Designing a minibinder for Enhancer of rudimentary homolog

The target is Enhancer of rudimentary homolog, a small, conserved protein found in bilaterian animals. Its site is a face of beta sheet with neighbouring loops and helix ends, mixing aromatic, aliphatic and charged side chains.

Target sequence: MSHTILLVQPTKRPEGRTYTDYESVNGCMEGVCKLYEEHWKRMNPNSPSITYNISQLCDFIDDVADLSCFVYQADTQTYQPYNKDWIKEKIDMLLC

Starting binder: ENLNLEGKKPKYIFENRKEDETHYLLIFKDGDNYIVQEAKIKEGPSKGKTPKAEGAKELYKLDKESLKELFEKYKDYELVKEEQ

The predicted pose of the binder on its target:
Amino acid sequence: MSHTILLVQPTKRPEGRTYTDYESVNGCMEGVCKLYEEHWKRMNPNSPSITYNISQLCDFIDDVADLSCFVYQADTQTYQPYNKDWIKEKIDMLLC
Amino acid sequence: ENLNLEGKKPKYIFENRKEDETHYLLIFKDGDNYIVQEAKIKEGPSKGKTPKAEGAKELYKLDKESLKELFEKYKDYELVKEEQ
Repeated sequence: MSHTILLVQPTKRPEGRTYTDYESVNGCMEGVCKLYEEHWKRMNPNSPSITYNISQLCDFIDDVADLSCFVYQADTQTYQPYNKDWIKEKIDMLLC
Repeated sequence: ENLNLEGKKPKYIFENRKEDETHYLLIFKDGDNYIVQEAKIKEGPSKGKTPKAEGAKELYKLDKESLKELFEKYKDYELVKEEQ
């Protein structure tokens, strides 16, 4: 089990920072996708369905002020930090 | 001695964002004491490079008084997570 912690700061305002636990890296990456889907719905409230590609998701991630995660590593028994670039790469590998 | 973080979630996370690196303190409650993990990551595109925590991955245990001293030492870090 790779307990994964996601830190999100949507804008430069630290008050908006959130912390979310996941049971796995895949769950965390799905959580990042859901963040974009929620953002997309707010920007497109009259659209009956949501469609997007990986490029749009990556642009969203680039615009988030702070996005990082910490993955528990059983081999070292510690948490490993990862940044936006890693998160984008992991999502691309898992979804595309 | 052989500290580990299995099954533990951080009570506090502190962050100090620098131009090229971000530094973290992860702090876990361990009974009446605390376990601290220091970590860092390079910012920006980095091909296959993640921080190796060989020497830097050593966990250390602090009592409550030592934790207060740690908070003073790292006063410039931003608290990004606090349990509760």

All structures and outcomes here are computed, with no affinity measured. Each mutant is compared with the parent, the best design so far. Mutations are always in the binder, and the residues they touch belong to the target.

1. Leucine goes in place of both Tyr24, which rests on target Phe70 and Pro81, and Gln37, which hydrogen-bonds to the Tyr79 backbone. Does this weaken or strengthen binding? Prediction: it weakens it greatly. No reliable pose emerges. Leucine offers neither a ring nor a hydrogen-bonding side chain, and either loss could matter.

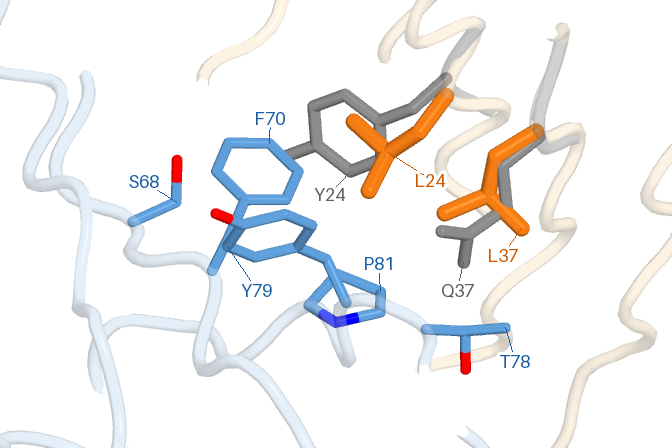
Leucines in place of Tyr24 and Gln37, overlaid on the parent's pose near target Phe70, Tyr79 and Pro81, with old side chains gray, new ones orange and target residues blue. Each close-up shows one of several predicted models, with close polar atoms joined by dashes; the text goes by what most predictions agree on, which may be fewer bonds.

2. The mutant has leucine in place of Pro10, which touches target Ile5, and isoleucine in place of Glu83, which has no stable contact. Does it lose or gain affinity? Prediction: it gains. Both new side chains reach target Tyr19, and Leu10 keeps Ile5. Covering this hydrophobic patch probably helps, though neither mutation is tested alone. This mutant becomes the parent.

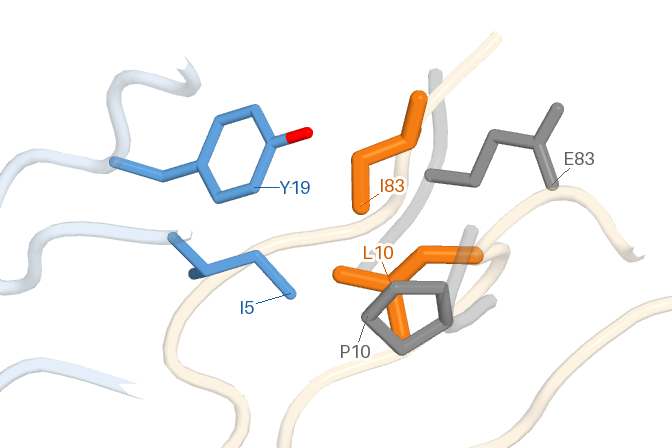
Leucine in place of Pro10 and isoleucine in place of Glu83, with target Ile5 and Tyr19.

3. Methionine goes in place of Leu5, whose backbone pairs with target Gln77, and tryptophan in place of Tyr24, now against Leu7 and Phe70. Is binding unchanged? Prediction: no, it drops sharply. Met5 touches Tyr72 and Tyr79 but loses the backbone bond, while Trp24 trades Leu7 for Pro81. Either may fit poorly.

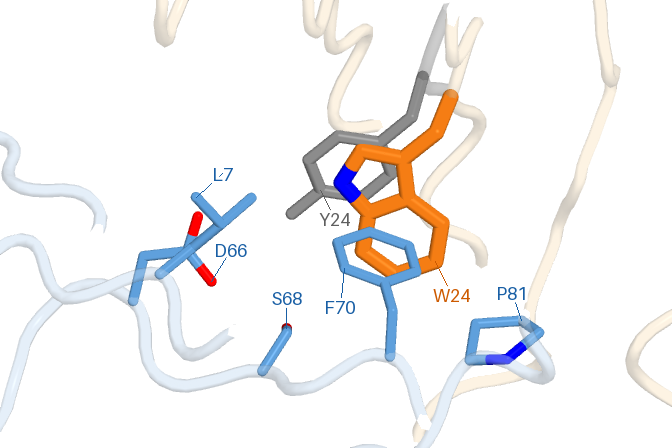
Tryptophan in place of Tyr24, with target Leu7, Phe70 and Pro81.

4. Alanine goes in place of Glu15, salt-bridged to target Arg17, and serine in place of Pro51, whose backbone bonds to Gln80. Is the effect on affinity positive, negative or null? Prediction: essentially null, so the parent stays. Ala15 only grazes Arg17, and Ser51 bonds to Asn83. Losing the bridge may be offset by removing a negative charge near target Asp66.

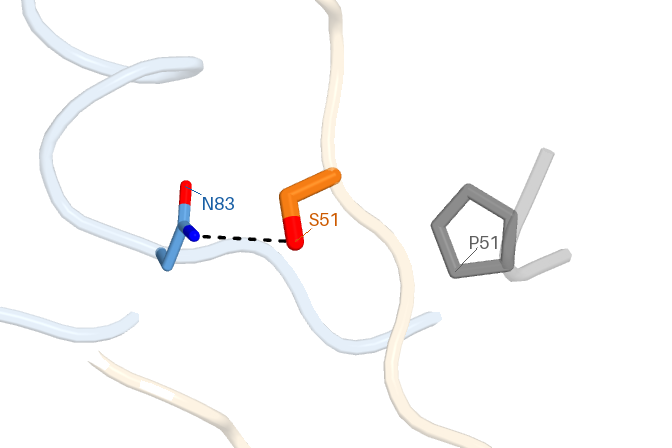
Serine in place of Pro51 near target Asn83, with the parent overlaid on the new pose.

5. Methionine goes in place of Leu10, which touches target Ile5 and Tyr19, and leucine in place of Pro45, which grazes Asp85. How does the mutant compare with the parent? Prediction: it binds worse. Met10 keeps only Ile5, and Leu45 finds no lasting partner. Leaving Tyr19 may be the cost.

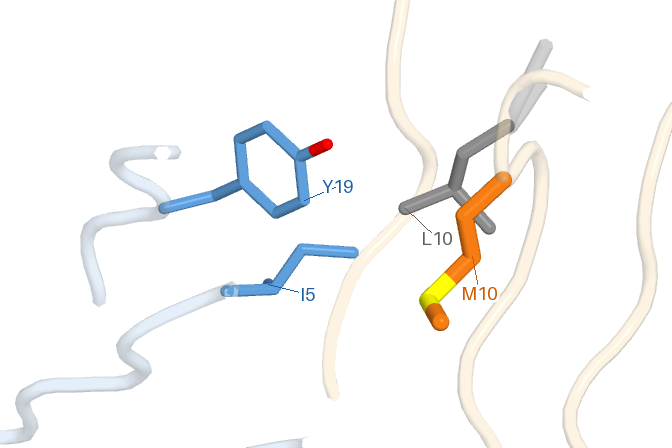
Methionine in place of Leu10, with target Ile5 and Tyr19.

6. Asparagine goes in place of Glu15, the partner of target Arg17, and phenylalanine in place of Leu26, which lies on Phe70. Does binding weaken or strengthen? Prediction: neither; it holds steady, and the parent stays. Phe26 keeps the hydrophobic contact, while Asn15 makes only glancing ones. The salt bridge again looks dispensable.

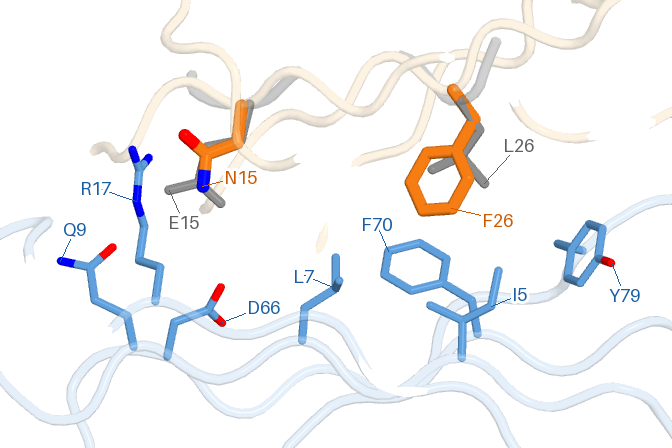
Asparagine in place of Glu15 and phenylalanine in place of Leu26, with target Arg17, Asp66 and Phe70.

7. Serine goes in place of Asn4, which touches target Gln77, and tryptophan in place of binder Arg17, salt-bridged to Asp66. Is affinity lost or gained? Prediction: gained. Ser4 hydrogen-bonds to Gln77. Trp17 spreads over Gln9, Lys12, Ala65 and Asp66 and bonds to the Ala65 backbone, so its broad ring plausibly outweighs the lost bridge. Both mutations carry into the new parent.

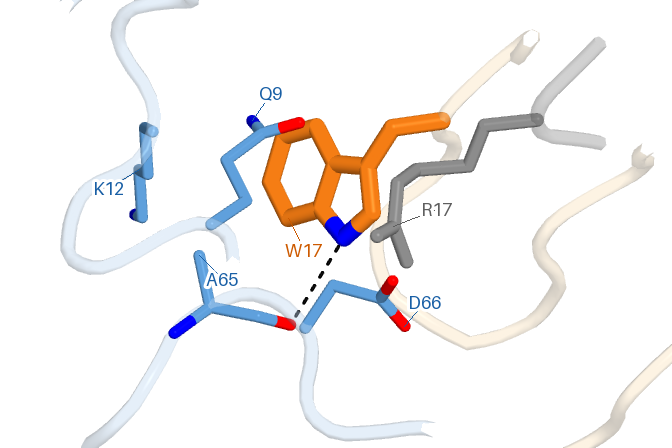
Tryptophan in place of binder Arg17, with target Gln9, Lys12, Ala65 and Asp66.

8. Histidine goes in place of Ser4, bonded to target Gln77, and aspartate in place of Glu15, paired with target Arg17. Does this leave binding unchanged? Prediction: yes, roughly, so the parent stays. Asp15 keeps the bridge, and His4 touches Gln77 without a hydrogen bond. This hints that Trp17 matters more than Ser4.

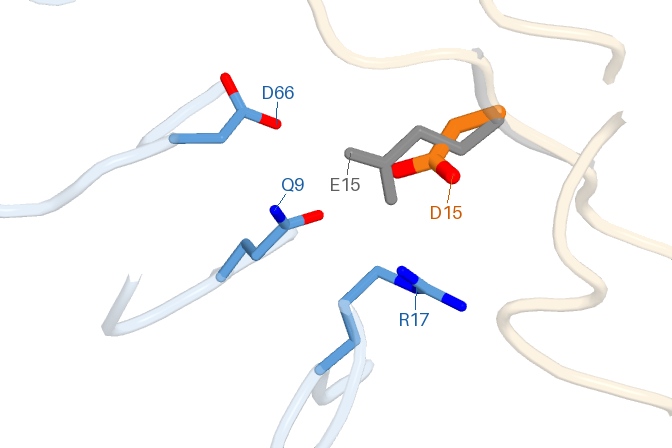
Aspartate in place of Glu15, with target Gln9, Arg17 and Asp66.

9. Phenylalanine goes in place of Leu5, backbone-paired with target Gln77, and valine in place of Tyr24, which now touches Leu7, Ser68 and Phe70 and bonds to Asp66. Is the effect positive, negative or null? Prediction: strongly negative. Phe5 reaches Tyr72 but loses the backbone bond, and Val24 keeps only Leu7 and Phe70. Hydrophobic contact apparently cannot replace the polar links.

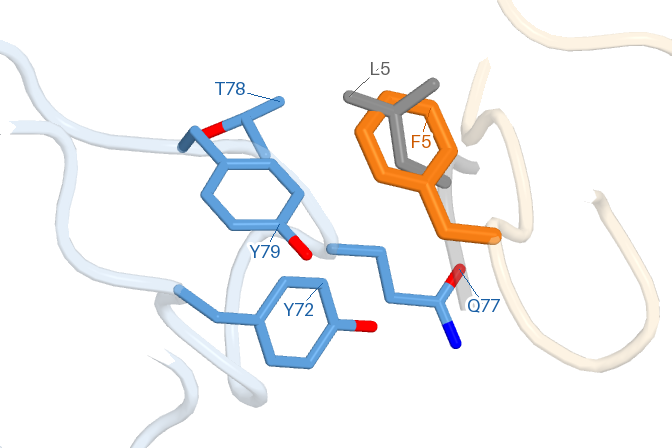
Phenylalanine in place of Leu5, with target Tyr72, Gln77, Thr78 and Tyr79.

10. Arginine goes in place of Glu43, which bonds to the target's Lys84 backbone near Asp66, and isoleucine in place of Leu79, which grazes target Arg17. How does binding compare? Prediction: it is worse. Arg43 gains a salt bridge to Asp66 but loses the Lys84 bond, and Ile79 has no stable contact. Binder Trp17 and Thr22 stop resting on Asp66, so arginine may displace useful neighbours.

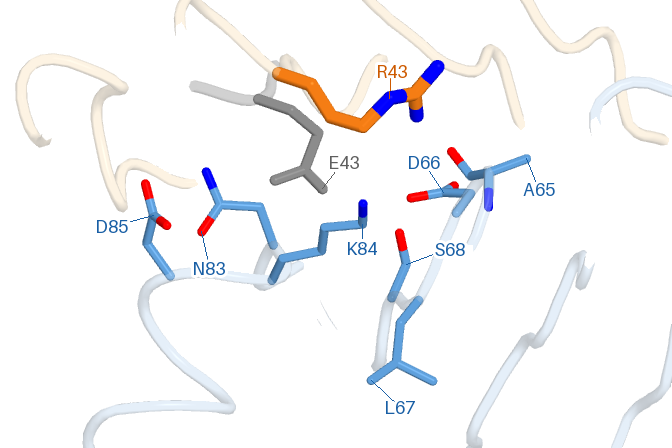
Arginine in place of Glu43, with target Ala65, Asp66, Asn83 and Lys84.

11. Tryptophan goes in place of Phe28, which meets target Tyr79, and leucine in place of Lys81, which lies on Tyr19. Does binding weaken or strengthen? Prediction: it weakens markedly. Both contacts survive and Trp28 adds Ile5, but the binder shifts, perhaps to accommodate the larger ring.

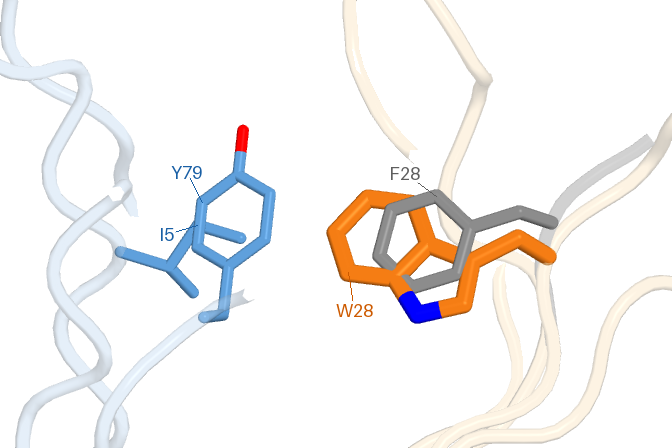
Tryptophan in place of Phe28, with target Ile5 and Tyr79.

12. Asparagine goes in place of Glu6, hydrogen-bonded to target Tyr72, and tryptophan in place of Tyr24, bonded to Asp66. Does the mutant lose or gain affinity? Prediction: it loses heavily. Both bonds vanish, Trp24 lies on Phe70 and Pro81, and binder Trp17 sheds most of its contacts. Tryptophan again seems ill-suited to position 24.

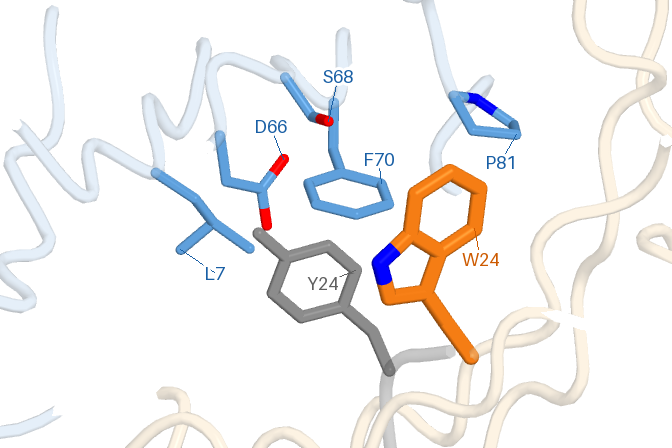
Tryptophan in place of Tyr24, with target Asp66, Phe70 and Pro81.

13. Phenylalanine goes in place of Tyr24, with its bond to target Asp66, and asparagine in place of Gly55, whose backbone bonds to Gln80 and Pro81. Is binding unchanged? Prediction: no, it falls steeply. The pose moves, Phe24 keeps Leu7 and Phe70, and Asn55 merely brushes Tyr79. The missing hydroxyl, a side chain crowding the loop, or both may be responsible.

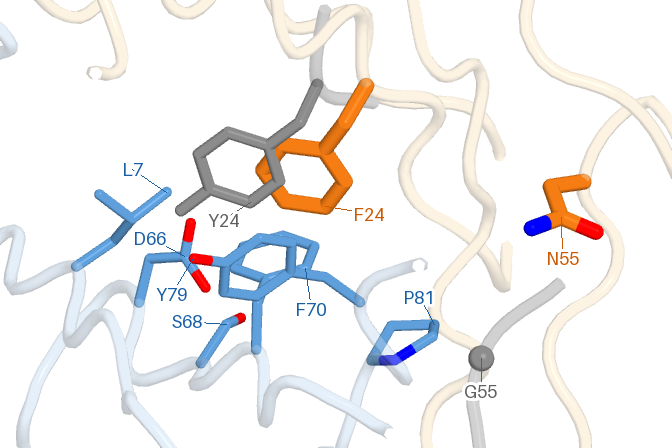
Phenylalanine in place of Tyr24 and asparagine in place of Gly55, with target Asp66, Phe70, Tyr79 and Pro81.

14. Glutamate goes in place of Trp17, which spans target Gln9, Lys12, Ala65 and Asp66, and glutamine in place of Leu59, which touches Thr78. Is the effect positive, negative or null? Prediction: strongly negative. Glu17 holds no contact, and Gln59 hardly reaches Thr78. Glutamate lacks the ring's surface and may be repelled by Asp66.

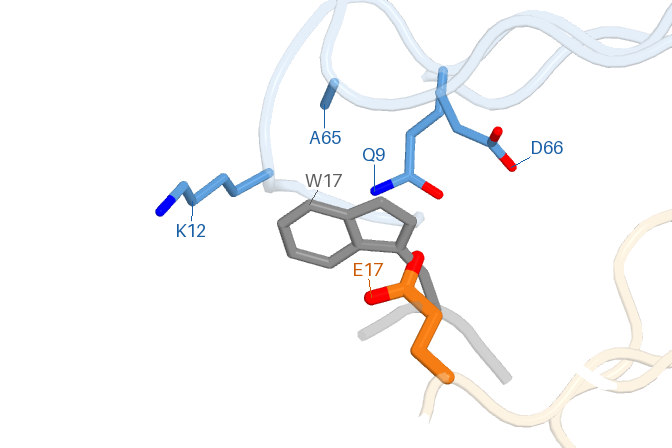
Glutamate in place of Trp17, with target Gln9, Lys12, Ala65 and Asp66.

15. Histidine goes in place of Phe28, against target Tyr79, and lysine in place of Ala39, against Phe70 and Pro81. How does the mutant compare? Prediction: it binds far worse. Its placement is too uncertain to read contacts, but a long, charged side chain probably suits alanine's hydrophobic niche poorly.

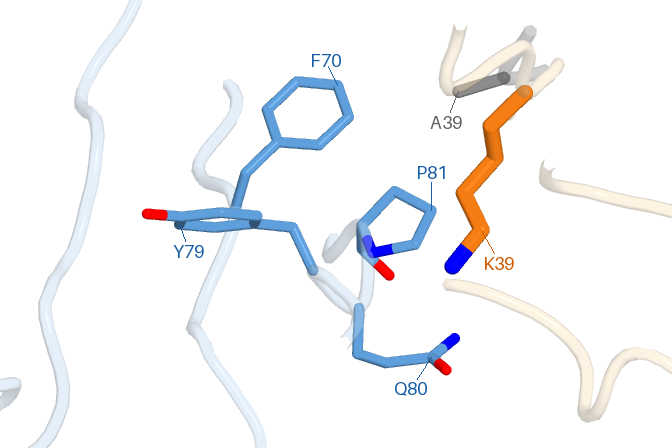
Lysine in place of Ala39, overlaid on the parent's pose near target Phe70 and Pro81.

16. Aspartate goes in place of Gln37, bonded to the target's Tyr79 backbone, and asparagine in place of Ala56, which grazes Pro81. Does binding weaken or strengthen? Prediction: it weakens greatly, with no dependable pose. Aspartate, like leucine earlier, lacks the amide that may anchor this strand.

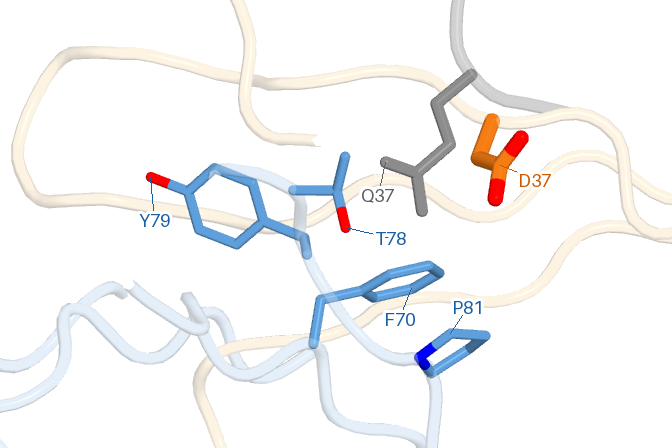
Aspartate in place of Gln37, overlaid on the parent's pose near target Thr78 and Tyr79.

17. Phenylalanine goes in place of Ile13, which touches target Leu7 and Tyr19, and tyrosine in place of Trp17, bonded to the Ala65 backbone. Is affinity lost or gained? Prediction: much is lost. Phe13 adds Phe70, but the binder shifts and Tyr17 makes no lasting contact. An aromatic ring alone may not suffice at position 17.

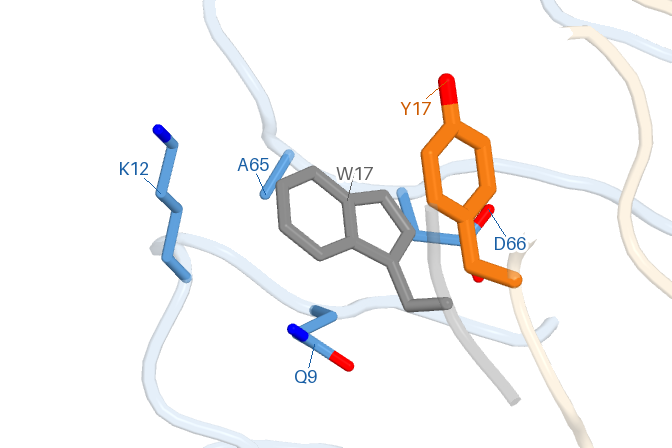
Tyrosine in place of Trp17, with target Gln9, Lys12, Ala65 and Asp66.

18. Glutamate goes in place of Leu26, on target Phe70, and leucine in place of Ala53, which touches Trp86 and pairs with the Asn83 backbone. Is binding unchanged? Prediction: no, it drops sharply, leaving no trustworthy pose. Burying a charge or crowding the loop could each explain this.

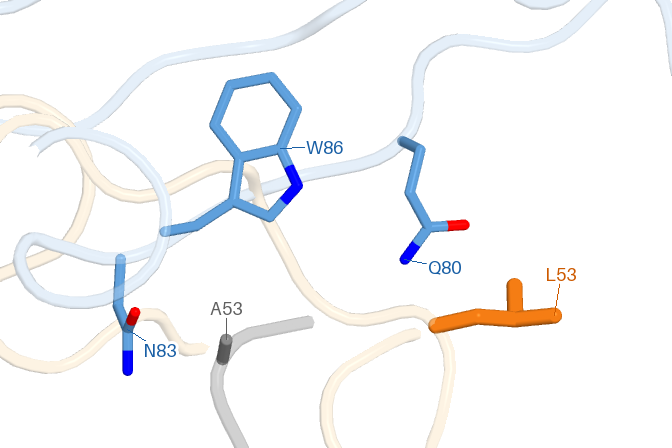
Leucine in place of Ala53, overlaid on the parent's pose near target Gln80, Asn83 and Trp86.

The best design is mutant 7, carrying Ser4, Leu10, Trp17 and Ile83. It is predicted to bind far better than the starting binder, with a confidently modelled interface.

Final binder: ENLSLEGKKLKYIFENWKEDETHYLLIFKDGDNYIVQEAKIKEGPSKGKTPKAEGAKELYKLDKESLKELFEKYKDYELVKEIQ

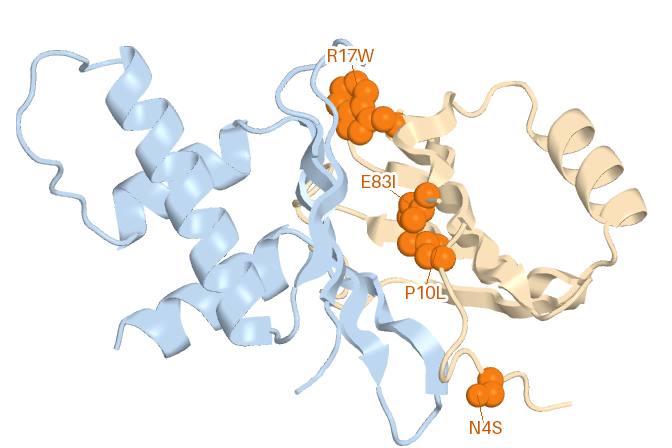
The final complex, with the target pale blue, the binder pale orange and side chains that differ from the start as orange spheres.

The predictions favor aliphatic side chains at binder positions 10 and 83 over target Tyr19, and tryptophan at 17 beside target Ala65 and Asp66. Around target Phe70 and Tyr79, they favor keeping Tyr24, Phe28, Gln37, a small Ala39 and leucine or phenylalanine at 26. Binder Leu5, Ala53 and Gly55 supply backbone hydrogen bonds and seem best left alone, while positions 4 and 15 tolerate some variety.

They disfavor replacing Tyr24, adding charge over target Phe70, enlarging the small loop residues, or putting arginine at 43 for an extra salt bridge. Because every mutant carries two mutations, these preferences for single positions remain inferences.